The target is a DUF1524 domain-containing protein from Gammaproteobacteria.

Target sequence: MIGRLVLLAMFFSIVGCGQDPKSDQVTAIEEWPKEWTYEEGSCQNTETRLLVAEAADFIQWADPEACTIAQGAWQSWGRDAVLPYSVIWVVPLVTSGQAQISGATDWSREKQLEFLNDPDNLIILDTVSAKERGDHGPEQWRPIYKFWCEYAMRWQRVKSHYGLELTAEEQTSLVEMRQACEPDAS

Starting minibinder sequence: MSEAIMRLLFEEIDEFRRDSEGRPPGLAAMFQRFKSRINPENTPEEAKRIGIEVLSDASPDELYEFEAVLDYLLDVAEERYERRERRRR

Co-folded model of the target and the binder:
């Protein structure tokens, strides 16, 4: 007699309430770390090391240890100009916004930092070009023509290395830009 | 056409000063001094000359950076003007 009462009570509590939609775990854009990292024993972070490597002229340092840039000159990828420190920015080639819409929705914090500090995923843009590009892919924004080949190759390489997806619109633009890799392919 | 480009330059200077705060220190103040001495009726060449005169006590490095940024902001203003003219045609 006791077992029949327990079985009847169990039928009323489970129907229609046990499912959580999995889609809401994927829709939120998570804020990624916005910090440059340091190698052991160096006062130069990722941004500084990139700017040293890409300098178009001598760098003037704010300090004798060469930790902080005071002045220099860099070629922007968005404008055919060599520009001073105050109007150029080191930015990801594939942004965190791009990465998240391309499959980077469950990366660890460490992988997010690696992606944003990877020298192969870093370019230099002037302030206006950086604002115009935002999170756009190559289907909506392109660097100046002299960087088409390298931008397209690095976009494909970075997305492949990190397991990120390319859309058909991205691929169409990248194919066009990669034609600049072959200056005389008649 | 010169006045329209100079008005766009005024907008670009204001935006630069907001964006560049603390990078490097003092450059935003230099652009405030410059902007206070020019007006929309100046040609770009007159405005550059006035800038050099206003900043004649600046170091060579400061003057170099000022001129490079000013040339950049003028180039941006000219592009904005040309885009607006293309849309009106």
């Amino acid at each position: 007699m006791i077992g029949r009462l327990v079985l009847l009570a169990m039928f009323f509590s489970i129907v229609g309430c046990g499912q959580d939609p999995k889609s809401d775990q994927v829709t939120a854009i998570e804020e990624w770390p916005k910090e440059w990292t340091y190698e052991e024993g160096s006062c130069q972070n990722t941004e500084t090391r990139l700017l040293v490597a890409e300098a178009a002229d001598f760098i003037q340092w704010a300090d004798p240890e060469a930790c902080t840039i005071a002045q220099g000159a860099w070629q922007s990828w968005g404008r055919d100009a060599v520009l001073p420190y105050s109007v150029i920015w080191v930015v990801p080639l594939v942004t965190s916004g791009q990465a998240q819409i391309s499959g980077a929705t469950d990366w660890s914090r460490e992988k997010q930092l690696e992606f944003l500090n990877d020298p192969d995923n870093l370019i230099i843009l002037d302030t206006v070009s950086a604002k115009e590009r935002g999170d756009h892919g190559p289907e909506q924004w392109r660097p100046i023509y002299k960087f088409w080949c390298e931008y397209a190759m690095r976009w494909q390489r970075v997305k492949s290395h990190y397991g990120l997806e390319l859309t058909a619109e991205e691929q169409t633009s990248l194919v066009e830009m990669r034609q600049a890799c072959e200056p005389d392919a008649s | 056409m010169s006045e329209a480009i100079m008005r766009l330059l005024f907008e670009e200077i204001d935006e630069f000063r907001r964006d560049s705060e603390g990078r490097p220190p003092g450059l935003a103040a230099m652009f405030q001094r410059f902007k206070s001495r020019i007006n929309p009726e100046n040609t770009p060449e007159e405005a550059k000359r006035i800038g050099i005169e206003v900043l004649s006590d600046a170091s060579p490095d400061e003057l170099y950076e000022f001129e490079a940024v000013l040339d950049y902001l003028l180039d941006v203003a000219e592009e904005r003007y040309e885009r607006r003219e293309r849309r009106r045609r």

All structures and all effects of mutations described here were inferred from computational predictions, and none were measured.

The first design carried P24->H, which produced tighter predicted binding than the starting binder. In a binder loop just after helix 1, P24 had only grazed the target's S86. H24 lay against both Y85 and S86 of the target, while the binder's R23 gave up its packing with Y85. The larger, flat histidine ring probably covered this target loop better than proline could. The design became the incumbent, the best so far and the base for further mutations.

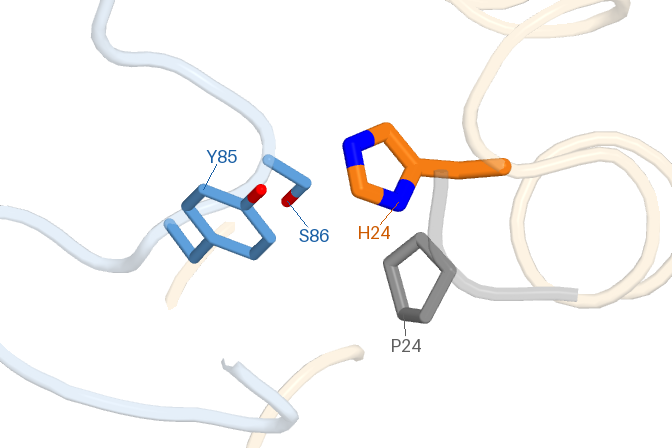
P24->H beside the target's Y85 and S86, with the old side chain in gray, the new one in orange and target residues in blue. Only one of the repeated predictions is pictured each time, with dashes for its possible hydrogen bonds; the discussion ignores those that don't recur across predictions.

In the model, S20->N with L27->V appeared to leave the binder better at binding the target. On helix 1, S20 had made no lasting contact, whereas N20 rested against the target's S86 and hydrogen-bonded to its backbone. Position 27, on helix 2, only brushed S86 as either leucine or valine. Elsewhere, the binder's E15 and D19 gained packing with the target's K131 and W89, respectively, and its R23 bonded to the backbone of target Y85, although binder D75 lost a salt bridge to target R79. Asparagine's longer reach may have helped seat helix 1, but neither mutation was tested alone. Both were carried into the new incumbent.

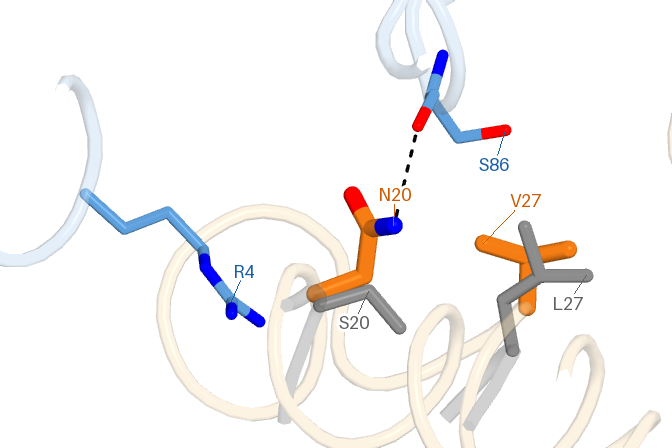
S20->N and L27->V, with the target's R4 and S86.

My read of the prediction for D61->A with A68->G was probably no real difference in affinity. Both sites lay on helix 4. A61 lost the aspartate's hydrogen bond to the target's Q60 but kept a backbone bond to its Q71, which needs no particular side chain. G68, lacking alanine's methyl group, kept only faint contact with the target's P84. New contacts, including a salt bridge from binder R23 to target E47, may have offset these and other losses. The incumbent stayed.

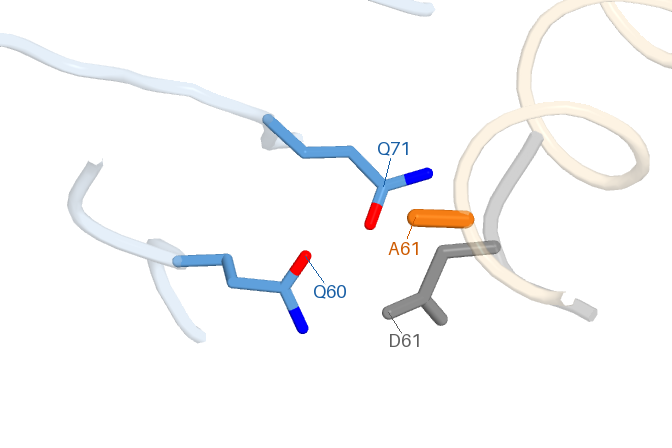
D61->A, with the target's Q60 and Q71.

With F31->M and Y64->V in the binder, its predicted affinity fell sharply. Neither F31 on helix 2 nor Y64 on helix 4 had consistently touched the target, and the mutant could not be placed on it with any confidence. Lost contacts therefore did not explain the result. One or both aromatic rings may have supported the binder's own fold. The pair was discarded.

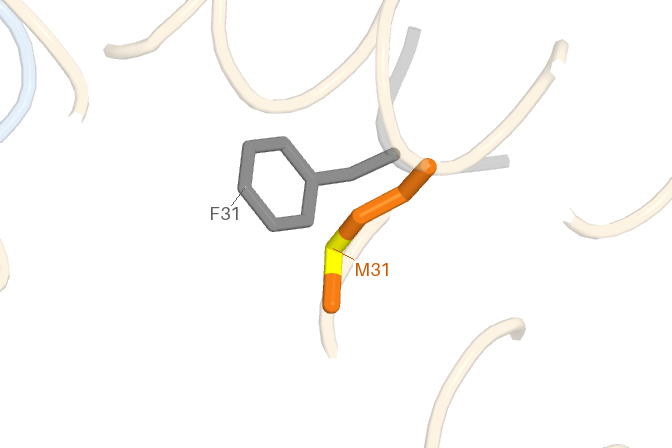
F31->M, with the mutant laid onto the earlier design's pose and no target residue close enough to draw.

Adding M1->D and M30->Y made predicted binding no different. Position 1, at the binder's tip, and position 30, on helix 2, stayed clear of the target before and after. The new charge and the new ring had no target partner, which probably explained their lack of effect. Neither was kept.

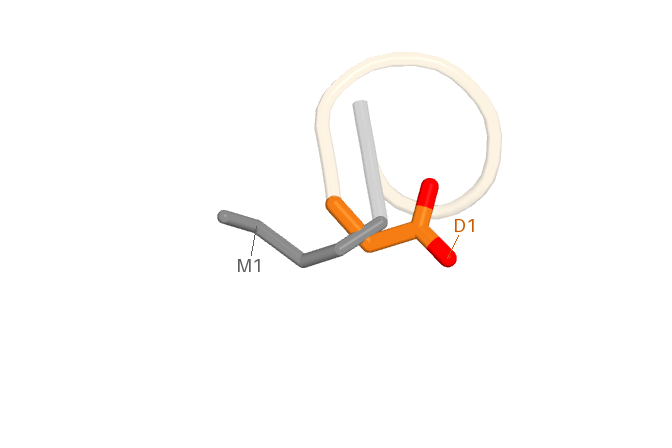
M1->D, with no target residue close enough to draw.

D19->W with R23->M, compared with the incumbent, produced far looser predicted binding. On helix 1, W19 still lay against the target's W89 but could not reproduce the aspartate's salt bridge to its K131. R23 had also leaned on W89, while hydrogen-bonding to the target backbone at Y85, S86 and I88. M23 merely grazed the target's I2. Arginine can donate hydrogen bonds to several backbone carbonyls at once and methionine cannot, a plausible cause of the decline, though the bulky tryptophan could have contributed too. New target contacts from the binder's Y64 did not compensate, and the incumbent stood.

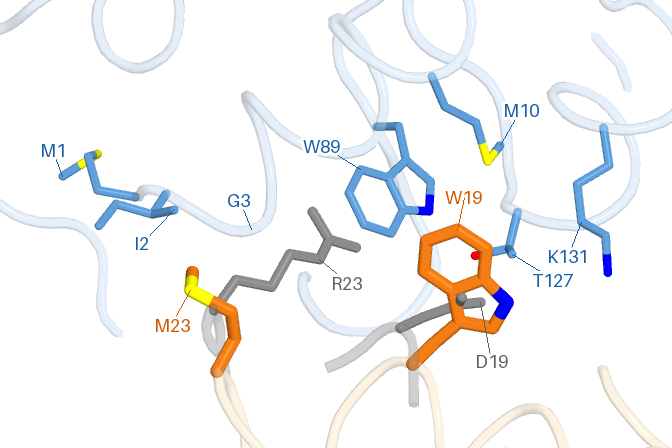
R23->M and D19->W, with target residues including I2, W89 and K131.

In the model, E67->Y appeared to leave the binder worse at binding the target. Neither side chain at this helix 4 position engaged the target, and the only new contact was between binder E65 and target P84. The contacts did not account for the loss, and the mutation was dropped.

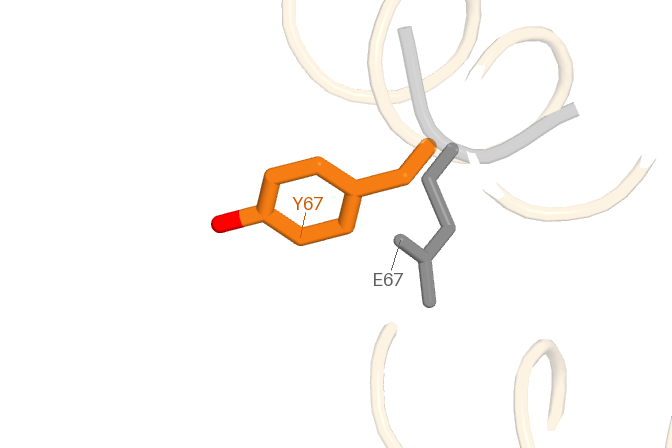
E67->Y, with no target residue near enough to be shown.

For F16->L with R83->Q, I read the prediction as probably no real change in affinity. On helix 1, F16 had covered the target's S86 and V87, while the smaller leucine reached only S86. On helix 4, Q83 lost the arginine's marginal contact with the target's E132. The salt bridge from binder D19 to target K131 also disappeared, suggesting that it was not indispensable. Added packing from the binder's R23, V27 and E65 may have made up the difference. The incumbent was retained.

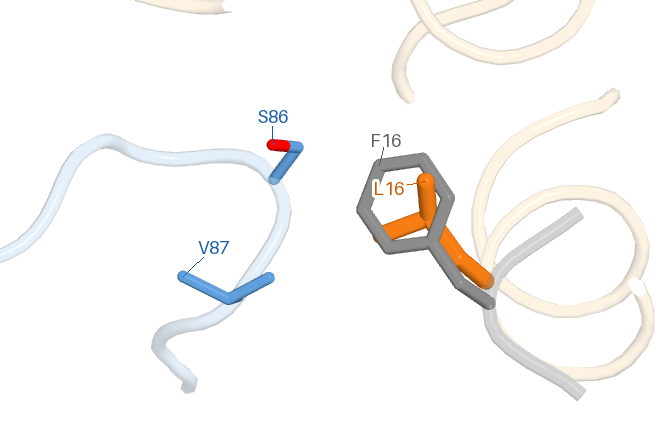
F16->L, with the target's S86 and V87.

When the binder carried E15->S and N20->A, its predicted affinity held steady. On helix 1, S15 replaced the glutamate's salt bridge and packing with a hydrogen bond to the same target residue, K131. A20 lost the asparagine's hold on the target's S86. Binder R23 let go of the target's Y85 and S86 backbone but found a salt bridge with its E47. N20 thus seemed dispensable in this combination, a reason not to credit it alone with the earlier gain. Neither mutation was carried forward.

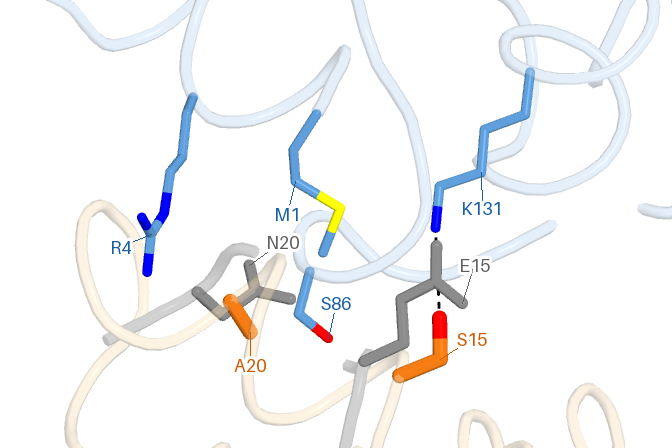
E15->S and N20->A, with the target's M1, R4, S86 and K131.

Adding E62->K and E65->Q left predicted binding about the same. On helix 4, E62 had only skimmed the target's Q71, and K62 made no lasting contact. E65 had hydrogen-bonded to the target's S86, whereas Q65 settled against Q71 instead. Neither glutamate had been in a salt bridge with the target, which may be why their negative charges could be spared. The incumbent remained.

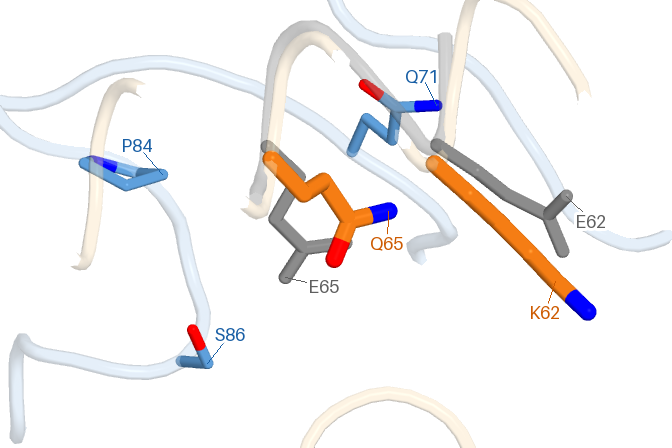
E65->Q and E62->K, with the target's Q71, P84 and S86.

Against the incumbent, D19->T with V76->A produced much looser predicted binding. T19 stayed against the target's W89 but lost the salt bridge to its K131, and binder R23 lost its bonds to the target's Y85 and S86 backbone. On helix 4, V76 had made hydrophobic contact with the target's V128, while A76 only brushed V128 and R79. Binder Y72 gained packing with V128 without rescuing the design. Since those polar bonds had been lost harmlessly in other designs, the missing valine bulk was a reasonable suspect. However, both designs that replaced D19 had fared badly, so the cause remained unresolved. The pair was rejected.

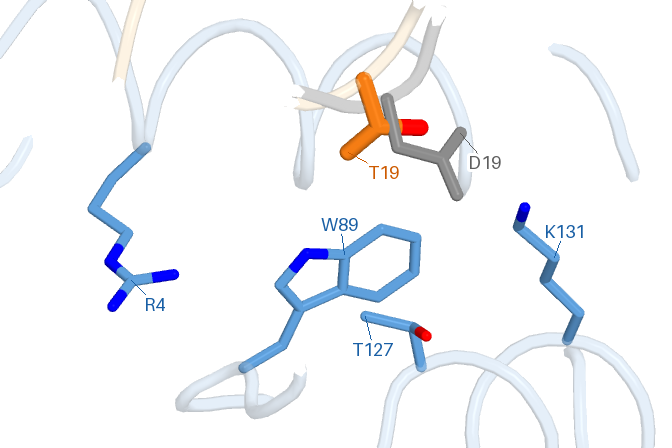
D19->T, with the target's R4, W89, T127 and K131.

In the model, D61->A on its own appeared to leave the binder no better or worse at binding. The hydrogen bonds to the target's Q60 and Q71 both gave way to glancing contact. Together with the earlier paired test, this suggested that these polar contacts contributed little, perhaps because water could satisfy the same groups. The incumbent kept D61.

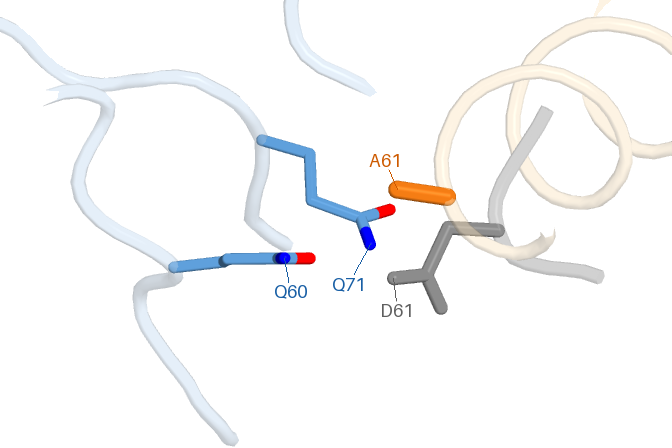
D61->A, with the target's Q60 and Q71.

My read of the prediction for R23->N with H24->Y was probably a large loss in affinity. R23's backbone bonds and contact with the target's W89 vanished, as did H24's packing with the target's Y85 and S86. Neither replacement held on to the target, and the binder adopted a different pose. Asparagine was probably too short to stand in for arginine, consistent with the poor result when methionine removed the same bonds, although tyrosine may also have fitted badly. The incumbent was unchanged.

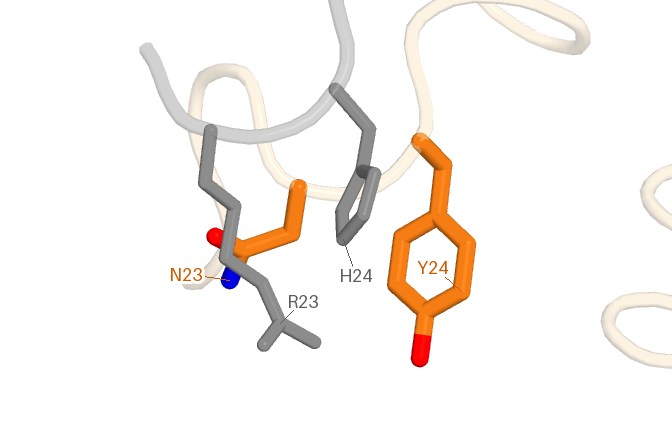
R23->N and H24->Y, with the old binder laid onto the new pose and no target residue close enough to draw.

With F16->V in the binder, predicted affinity held steady. Valine made only light contact with the target's S86 and V87, and the bridge from binder D19 to target K131 was again lost. Meanwhile, binder H24 bonded to the backbone of target A70, and binder R23 and V27 gained packing with target Y85 and S86, respectively. As with leucine, neighbors seemed able to compensate for a smaller hydrophobic side chain. The mutation was not adopted.

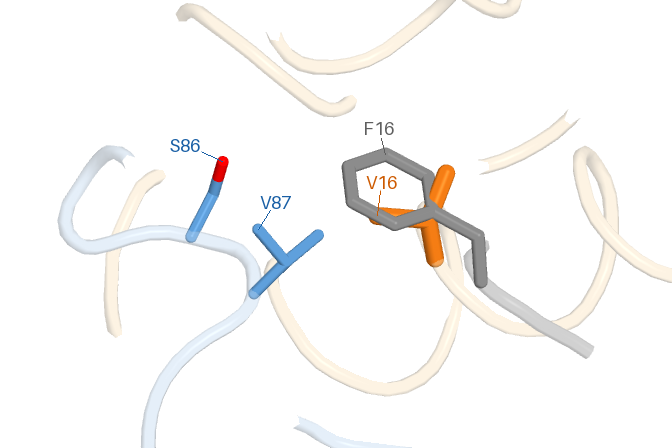
F16->V, with the target's S86 and V87.

Adding R83->E made no real difference to predicted binding. The arginine's faint contact with the target's E132 disappeared, and the glutamate found no partner. Although the two had formed a salt bridge in the starting design, the tolerance of both glutamine and a reversed charge suggested that position 83 mattered little to the incumbent, which stayed in place.

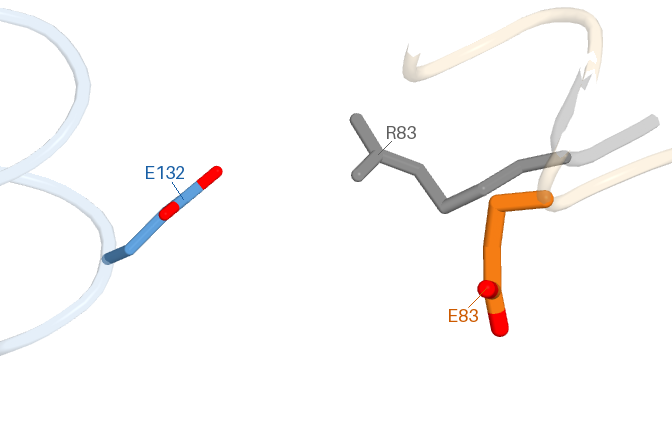
R83->E, with the target's E132.

The best design overall carried S20->N, P24->H and L27->V. It was predicted to bind far better than the starting binder, with a confidently modelled interface.

Final sequence: MSEAIMRLLFEEIDEFRRDNEGRHPGVAAMFQRFKSRINPENTPEEAKRIGIEVLSDASPDELYEFEAVLDYLLDVAEERYERRERRRR

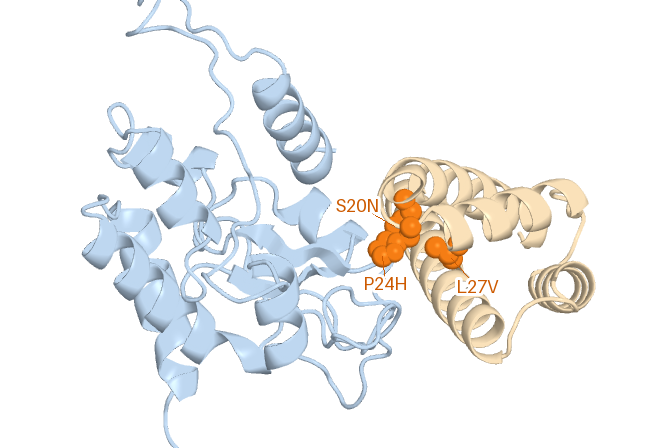
The whole final complex, with the target in pale blue, the binder in pale orange and side chains that differ from the start as orange spheres.

Taken together, the predictions favored a binder that gripped the target's Y85 to W89 stretch from helix 1 and the loop after it. Histidine at binder position 24, lying against that stretch, was the only gain traced to a single mutation. A long hydrogen-bond donor, arginine, appeared to suit position 23, and aspartate was the safest choice at 19, near the target's W89 and K131, though both were only replaced in pairs. N20 and V27 helped as a pair.

On binder helix 4, the favored design kept a hydrophobic V76 against the target's V128. It also set A68 against target P84, V69 against target V87 and E79 in a salt bridge with target R79, while its Y72 ring contacted the target's R79, L83 and V87 and hydrogen-bonded to D126. Binder positions 69, 72 and 79 were never varied, so their importance rested on contacts alone.

The predictions tolerated smaller hydrophobic residues at binder position 16 and the substitutions tried at 15, 61, 62, 65, 68 and 83. They argued against replacing R23 together with D19 or H24, changing D19 while shrinking V76, placing tyrosine at 67, or removing the rings of F31 and Y64 together, even though those last three positions made no lasting contact with the target.